A tyrosine set in a loop, with a proline beside it and an aspartate and a lysine just beyond, marks one end of the binding site considered here. The target is a Nocardia protein of the endonuclease/exonuclease/phosphatase family, possibly a single domain of it, and the binder is an 89-residue minibinder. All structures and binding effects described below are computed, and none is measured.

Target sequence: MQANLLFDGADPRALVEQVRARKVGVLTVNELTPAAVEMLGRAGLDEVLPHRYLSPGRTATGTGIWSSYPLSDTVEFDGFVLNQLAATAHITDVGPVRVFAFHPVPPVYGTRVWADELARLRGILERSPADPPVIVGGDFNATYDHAQFRAMLSGRFGDAAEQAGAGHLVTYPTDKPIPPLIGIDHILLAGGRAAEVSAVGLPGADHRALVARVHLDRERR

Starting binder sequence: GRKEFIDIEVEDIPDTDDYRVTIYYNPNGEYEGREELEEFEVPKKGEYRGILANLVMQYMYYEKRGADKRFLEIVLRKIIEYLRKIRRQ

The binder meets the target mainly through its first helix and third strand. On the helix, Ala53, Val56, Met57 and Met60 lie against a surface that includes the target's Tyr172, Pro173, Ile182 and Pro107, while Glu63 and Lys64 form salt bridges with the target's Lys176 and Asp206. The strand, from Glu38 to Pro43, runs past the target's Val108, Thr111, Gln148 and Asp145. Each design adds one mutation to the current lead, which is initially the starting sequence.

For F40V, the predicted effect on binding is unfavorable, and the mutation is not kept. The binder's Phe40, on the third strand, only grazes the target's Thr111 and Trp114, and valine retains just the light touch on Thr111. Even a marginal approach to the tryptophan may therefore be useful, although the ring could also be supporting the binder's own fold.

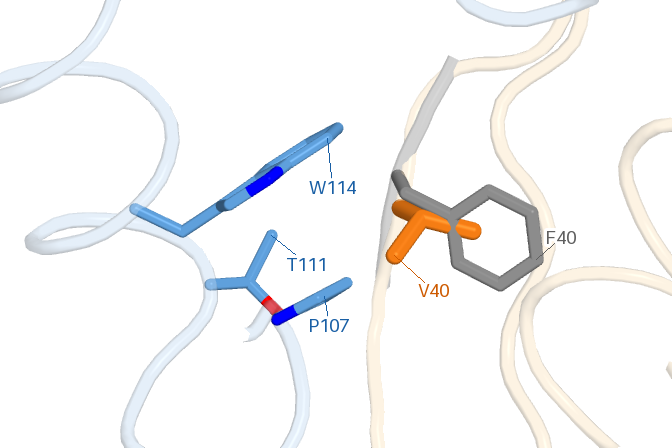
The F40V site with target residues Pro107, Thr111 and Trp114, showing the old side chain in gray, the new one in orange and the target's residues in blue. Here and below, any dashes link polar atoms that lie close in one sampled model; the text goes by what most predictions agree on, which may be fewer bonds.

When M60K is introduced, the modelled complex is much weaker. Met60 extends from the binder's first helix to pack against the target's Tyr172, Pro173 and Lys176, whereas the lysine variant yields no reliable binding mode. Lysine has a similar reach, but it probably brings a positive charge too near Lys176, into a space suited to an uncharged chain.

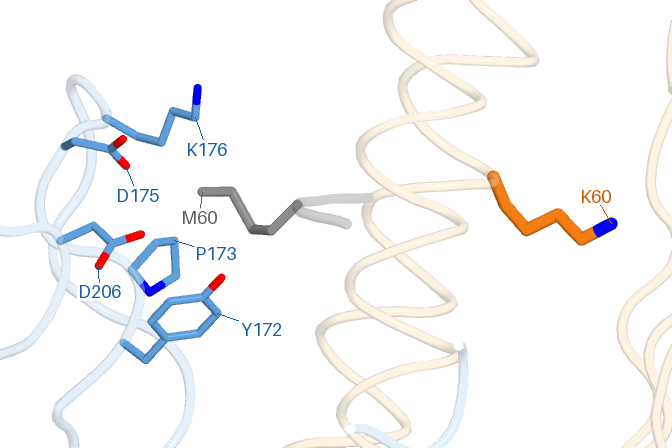
M60K laid onto the earlier design's pose, with target residues Tyr172, Pro173, Asp175, Lys176 and Asp206.

According to the model, A53G probably leaves affinity unchanged. The methyl group of the binder's Ala53 rests on the target's Ile182, while glycine only brushes Thr143, His146 and Ile182. Small rearrangements may compensate: the binder's Leu52 and Met57 gain packing on Ile182 and Ile184, respectively, and its Glu41 gains a backbone hydrogen bond to Ala147, although packing of Glu38 on Val108 and of Val56 on Pro173 is lost. The lead keeps alanine.

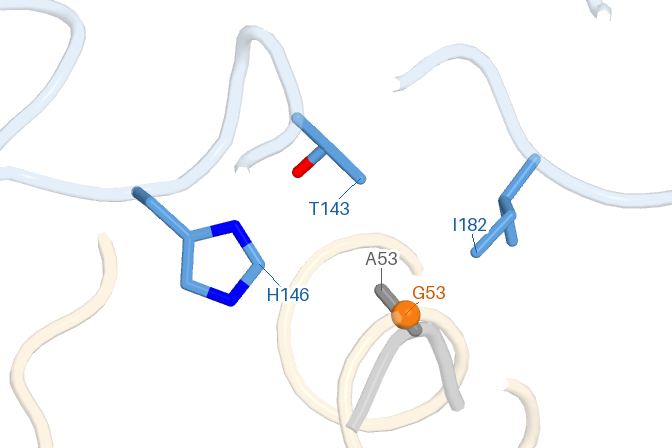
A53G with target residues Thr143, His146 and Ile182.

Compared with the current lead, M57N is predicted to bind far worse. Met57, in the middle of the binder's contact helix, packs against the target's Pro107 and Asn141, and with asparagine the binder cannot be placed with confidence. A shorter, polar side chain presumably fails to fill this largely nonpolar space.

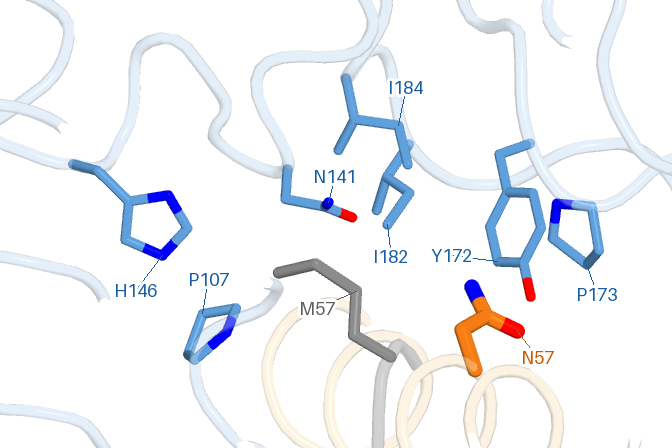
M57N with target residues including Pro107, Asn141, Tyr172 and Ile182.

For E41L, the computed verdict is neutral. The binder's Glu41 hydrogen bonds to the target's Gln148 from the third strand, whereas leucine makes only glancing contact with the stretch from Asp145 to Gln148. Elsewhere, the binder's Tyr61 gains packing on Pro106. The hydrogen bond appears dispensable, but the exchange offers no advantage and is not adopted.

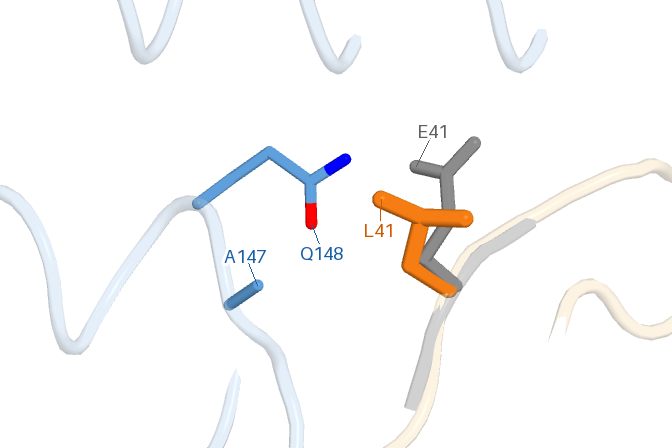
E41L with target residues Ala147 and Gln148.

With G46Q in place, the predicted complex is much weaker. Gly46 lies in the binder loop leading into the first helix and scarcely meets the target's Asp145, and the glutamine variant has no dependable pose. So slight a contact does not explain the loss. The loop may need a backbone conformation that favors glycine, or may lack room for a side chain.

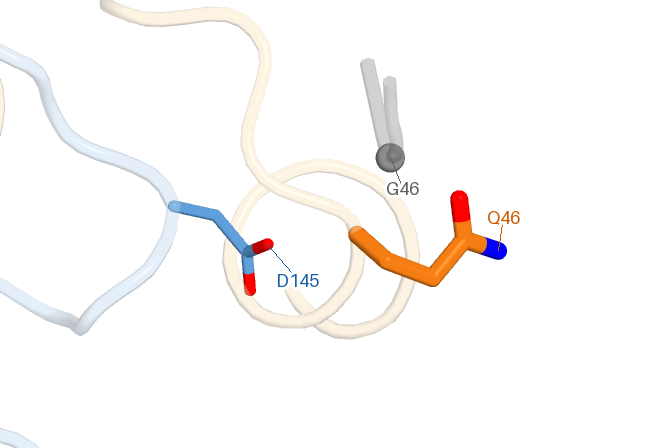
G46Q laid onto the earlier design's pose, with target residue Asp145.

The model suggests that A53R sharply lowers affinity. Where the binder's alanine fits against the target's Ile182, arginine leaves no convincing arrangement of the complex. Since glycine is tolerated here, the likely difficulty is bulk, with a long, charged side chain forced into a place where the helix runs close to the target.

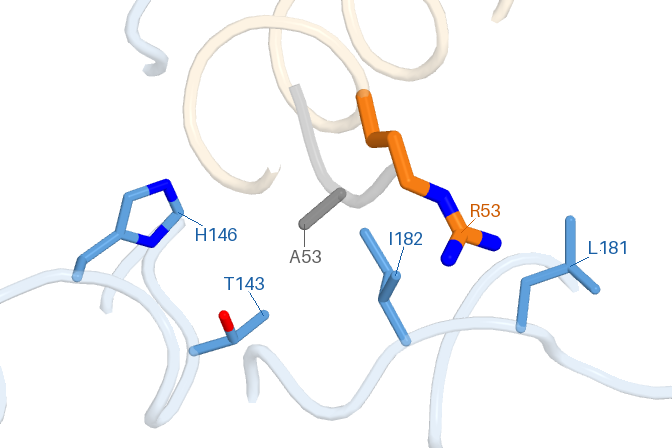
A53R with target residues Thr143, His146, Leu181 and Ile182.

Against the current lead, N54L is expected to bind worse. The binder's Asn54, on the first helix, hydrogen bonds to the target's His146. Leucine gives up that bond and packs on Pro107, while His146 finds a partner in the backbone of the binder's Gly50. These substitutes apparently fall short of what the neutral amide provides.

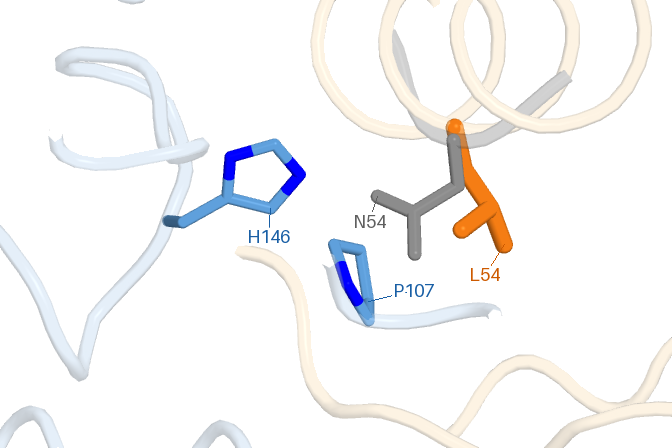
N54L with target residues Pro107 and His146.

Turning to M57S, the predicted effect is strongly unfavorable. Serine is too short to reproduce the packing of the binder's methionine on the target's Pro107 and Asn141, and no trustworthy pose emerges. Together with the asparagine result, this suggests a need for length and nonpolar surface, though the two properties are not tested separately.

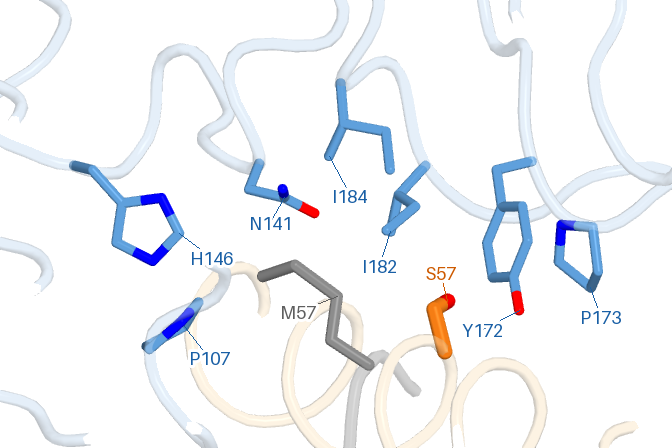
M57S with target residues including Pro107, Asn141, Tyr172 and Ile182.

When M60L is introduced, the computed complex is far weaker. Leucine preserves hydrophobic character, yet the methionine's packing on the target's Tyr172, Pro173 and Lys176 gives way to an uncertain placement of the whole binder. Shape evidently matters as well as charge, and a bulky, branched chain may not settle where the slender, flexible methionine does.

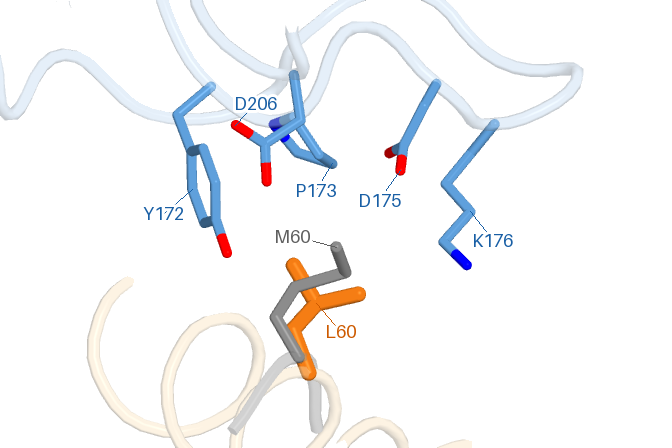
M60L with target residues Tyr172, Pro173, Asp175, Lys176 and Asp206.

In the model, A53L probably reduces affinity by a large margin. Leucine might seem a natural partner for the target's Ile182, which the binder's alanine already touches, but the variant finds no well-defined pose. With arginine and leucine both poorly tolerated and glycine accepted, size is the simplest explanation.

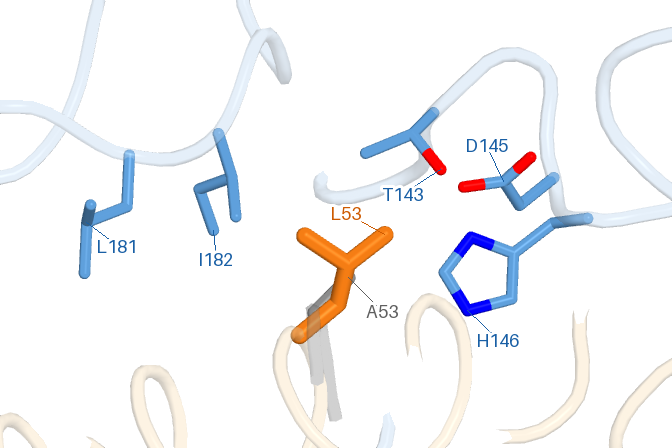
A53L with target residues including His146, Leu181 and Ile182.

Relative to the current lead, E39S is predicted to bind better, and this design becomes the new lead. Position 39, on the binder's third strand, makes a backbone hydrogen bond to the target's Thr111 both before and after the mutation, so its contacts do not account for the gain. Removing a negative charge or shortening the side chain may help the strand settle.

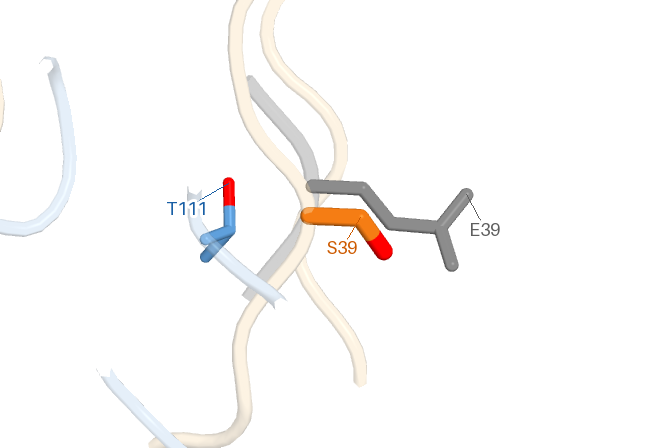
E39S with target residue Thr111.

For N54D, made on the lead that now carries Ser39, the modelled outcome is strongly unfavorable. Aspartate keeps the hydrogen bond to the target's His146, but the binder's Phe40 loses the packing it has on Trp114 in the lead, and its Glu41 loses the bond to Gln148. A hydrogen bond alone is thus insufficient. The added charge, perhaps unwelcome near the target's Asp145, may disturb the seating of the strand.

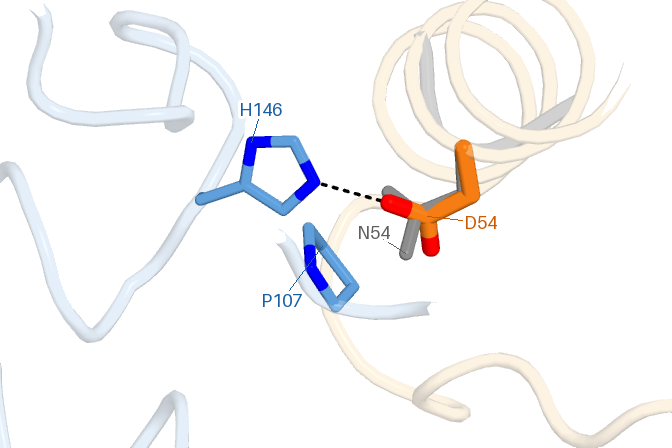
N54D with target residues Pro107 and His146.

Once M60D is introduced, the predicted complex is weaker, and methionine stays. Aspartate still packs on the target's Tyr172 and Lys176, adding a hydrogen bond to the former and a salt bridge to the latter, and the binder's Val56, Tyr59 and Glu63 gain packing on this loop. However, it loses Pro173 and sits close to the like charges of Asp175 and Asp206, while the binder's Phe40 leaves Trp114. The polar bonds may explain why it fares less badly than lysine or leucine, and repulsion why it still trails methionine.

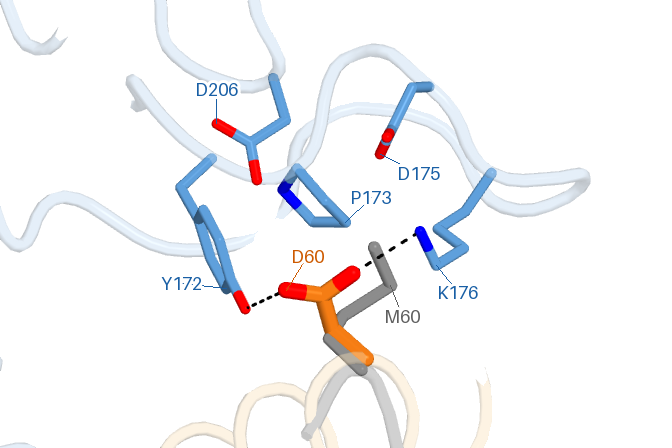
M60D with target residues Tyr172, Pro173, Asp175, Lys176 and Asp206.

By the model's estimate, E38K greatly lowers affinity. In the current lead, the binder's Glu38 lies against the target's Pro107 and Val108 and hydrogen bonds to the backbone of Val108. The lysine variant cannot be positioned reliably. A carboxylate can accept a hydrogen bond from a backbone amide and lysine cannot, so the strand probably loses an anchor.

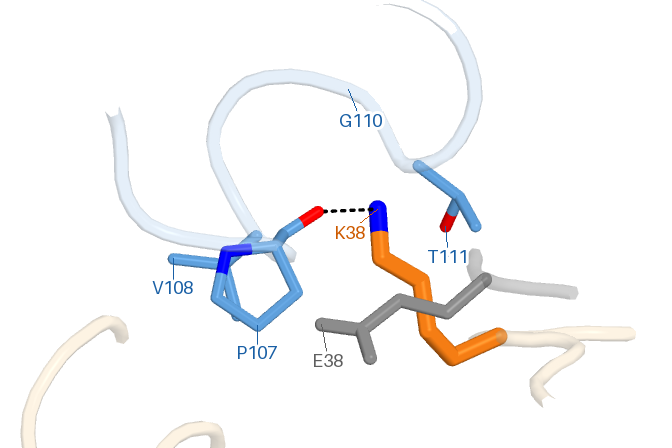
E38K with target residues Pro107, Val108, Gly110 and Thr111.

Set beside the current lead, P43S is expected to bind better, and it is carried forward with E39S. The binder's Pro43, on the third strand, packs against the target's Asp145 and His146. Serine keeps the packing on Asp145 and adds a backbone-to-backbone hydrogen bond with it, plausibly because it has the amide hydrogen that proline lacks. The binder's Asp18 also gains a salt bridge to Arg150. These gains appear to outweigh the loss of the bond from the binder's Ser39 to Thr111 and of its Val56 packing on Leu181.

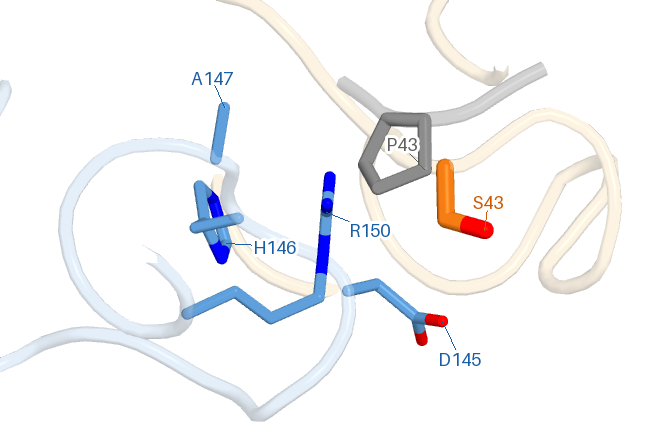
P43S with target residues Asp145, His146, Ala147 and Arg150.

In the case of E38T, the computed verdict is strongly unfavorable. Threonine hydrogen bonds to the target's Thr111, in place of the glutamate's packing on Pro107 and its bond to the Val108 backbone. The binder's Val42 and Leu83 gain contact with His146 and Leu181, respectively, while its Tyr61 loses Pro106. As with lysine, the result points to the value of an acceptor long enough to reach the Val108 backbone.

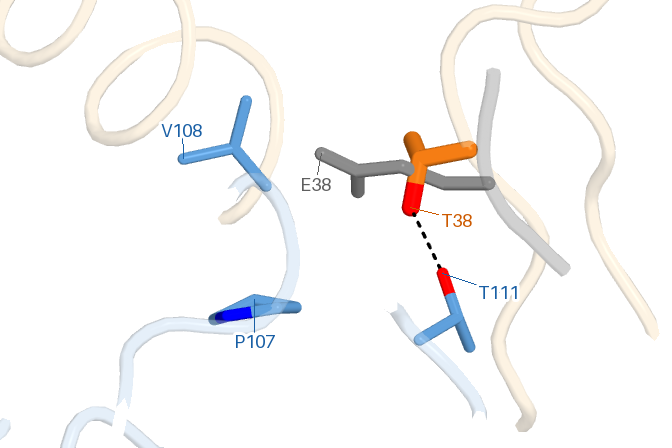
E38T with target residues Pro107, Val108 and Thr111.

When Y61F is introduced, the modelled complex is about as tight as before. Both rings pack from the binder's first helix onto the target's Pro106 and Val108, which suggests that the hydroxyl contributes little. The lead retains tyrosine.

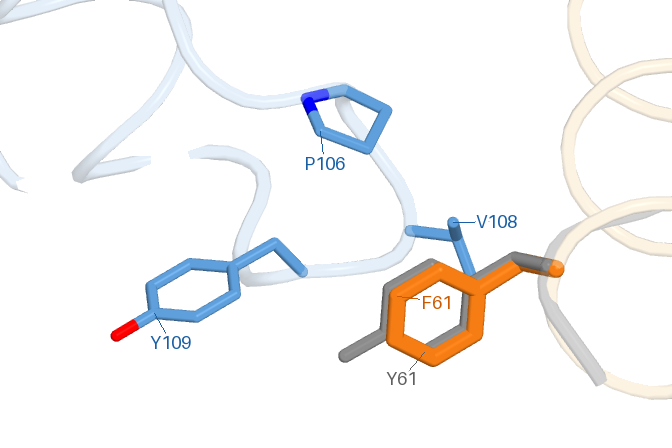
Y61F with target residues Pro106, Val108 and Tyr109.

The best design overall is E39S/P43S, which is predicted to bind far better than the starting sequence and has a confidently modelled interface.

Final binder sequence: GRKEFIDIEVEDIPDTDDYRVTIYYNPNGEYEGREELESFEVSKKGEYRGILANLVMQYMYYEKRGADKRFLEIVLRKIIEYLRKIRRQ

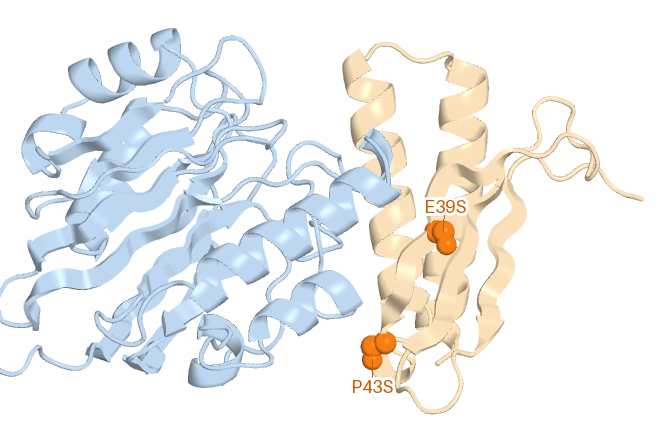
The whole final complex, with the target in pale blue, the binder in pale orange and the side chains that differ from the start as orange spheres.

Taken together, the predictions favor a binder whose helix fits this target closely. Methionine is preferred at binder position 57, against the target's Pro107 and Asn141, and at position 60, against Tyr172, Pro173 and Lys176. Position 53 should stay as small as alanine or glycine opposite Ile182, position 54 is best as a neutral asparagine bonded to His146, and either aromatic ring tested serves at position 61 over Pro106 and Val108. The salt bridges from the binder's Glu63 and Lys64 persist in the best design, though their contribution is untested.

Along the strand, the predictions favor glutamate at position 38 for the target's Val108 backbone, phenylalanine at 40 near Trp114, serine at 39, and serine at 43, whose backbone can pair with Asp145. Position 41 accepts leucine as readily as glutamate, while the following loop prefers glycine to glutamine at 46. The changes they most discourage are bulk at 53, short polar residues at 57, lysine or leucine at 60, a negative charge at 54, and loss of the glutamate at 38.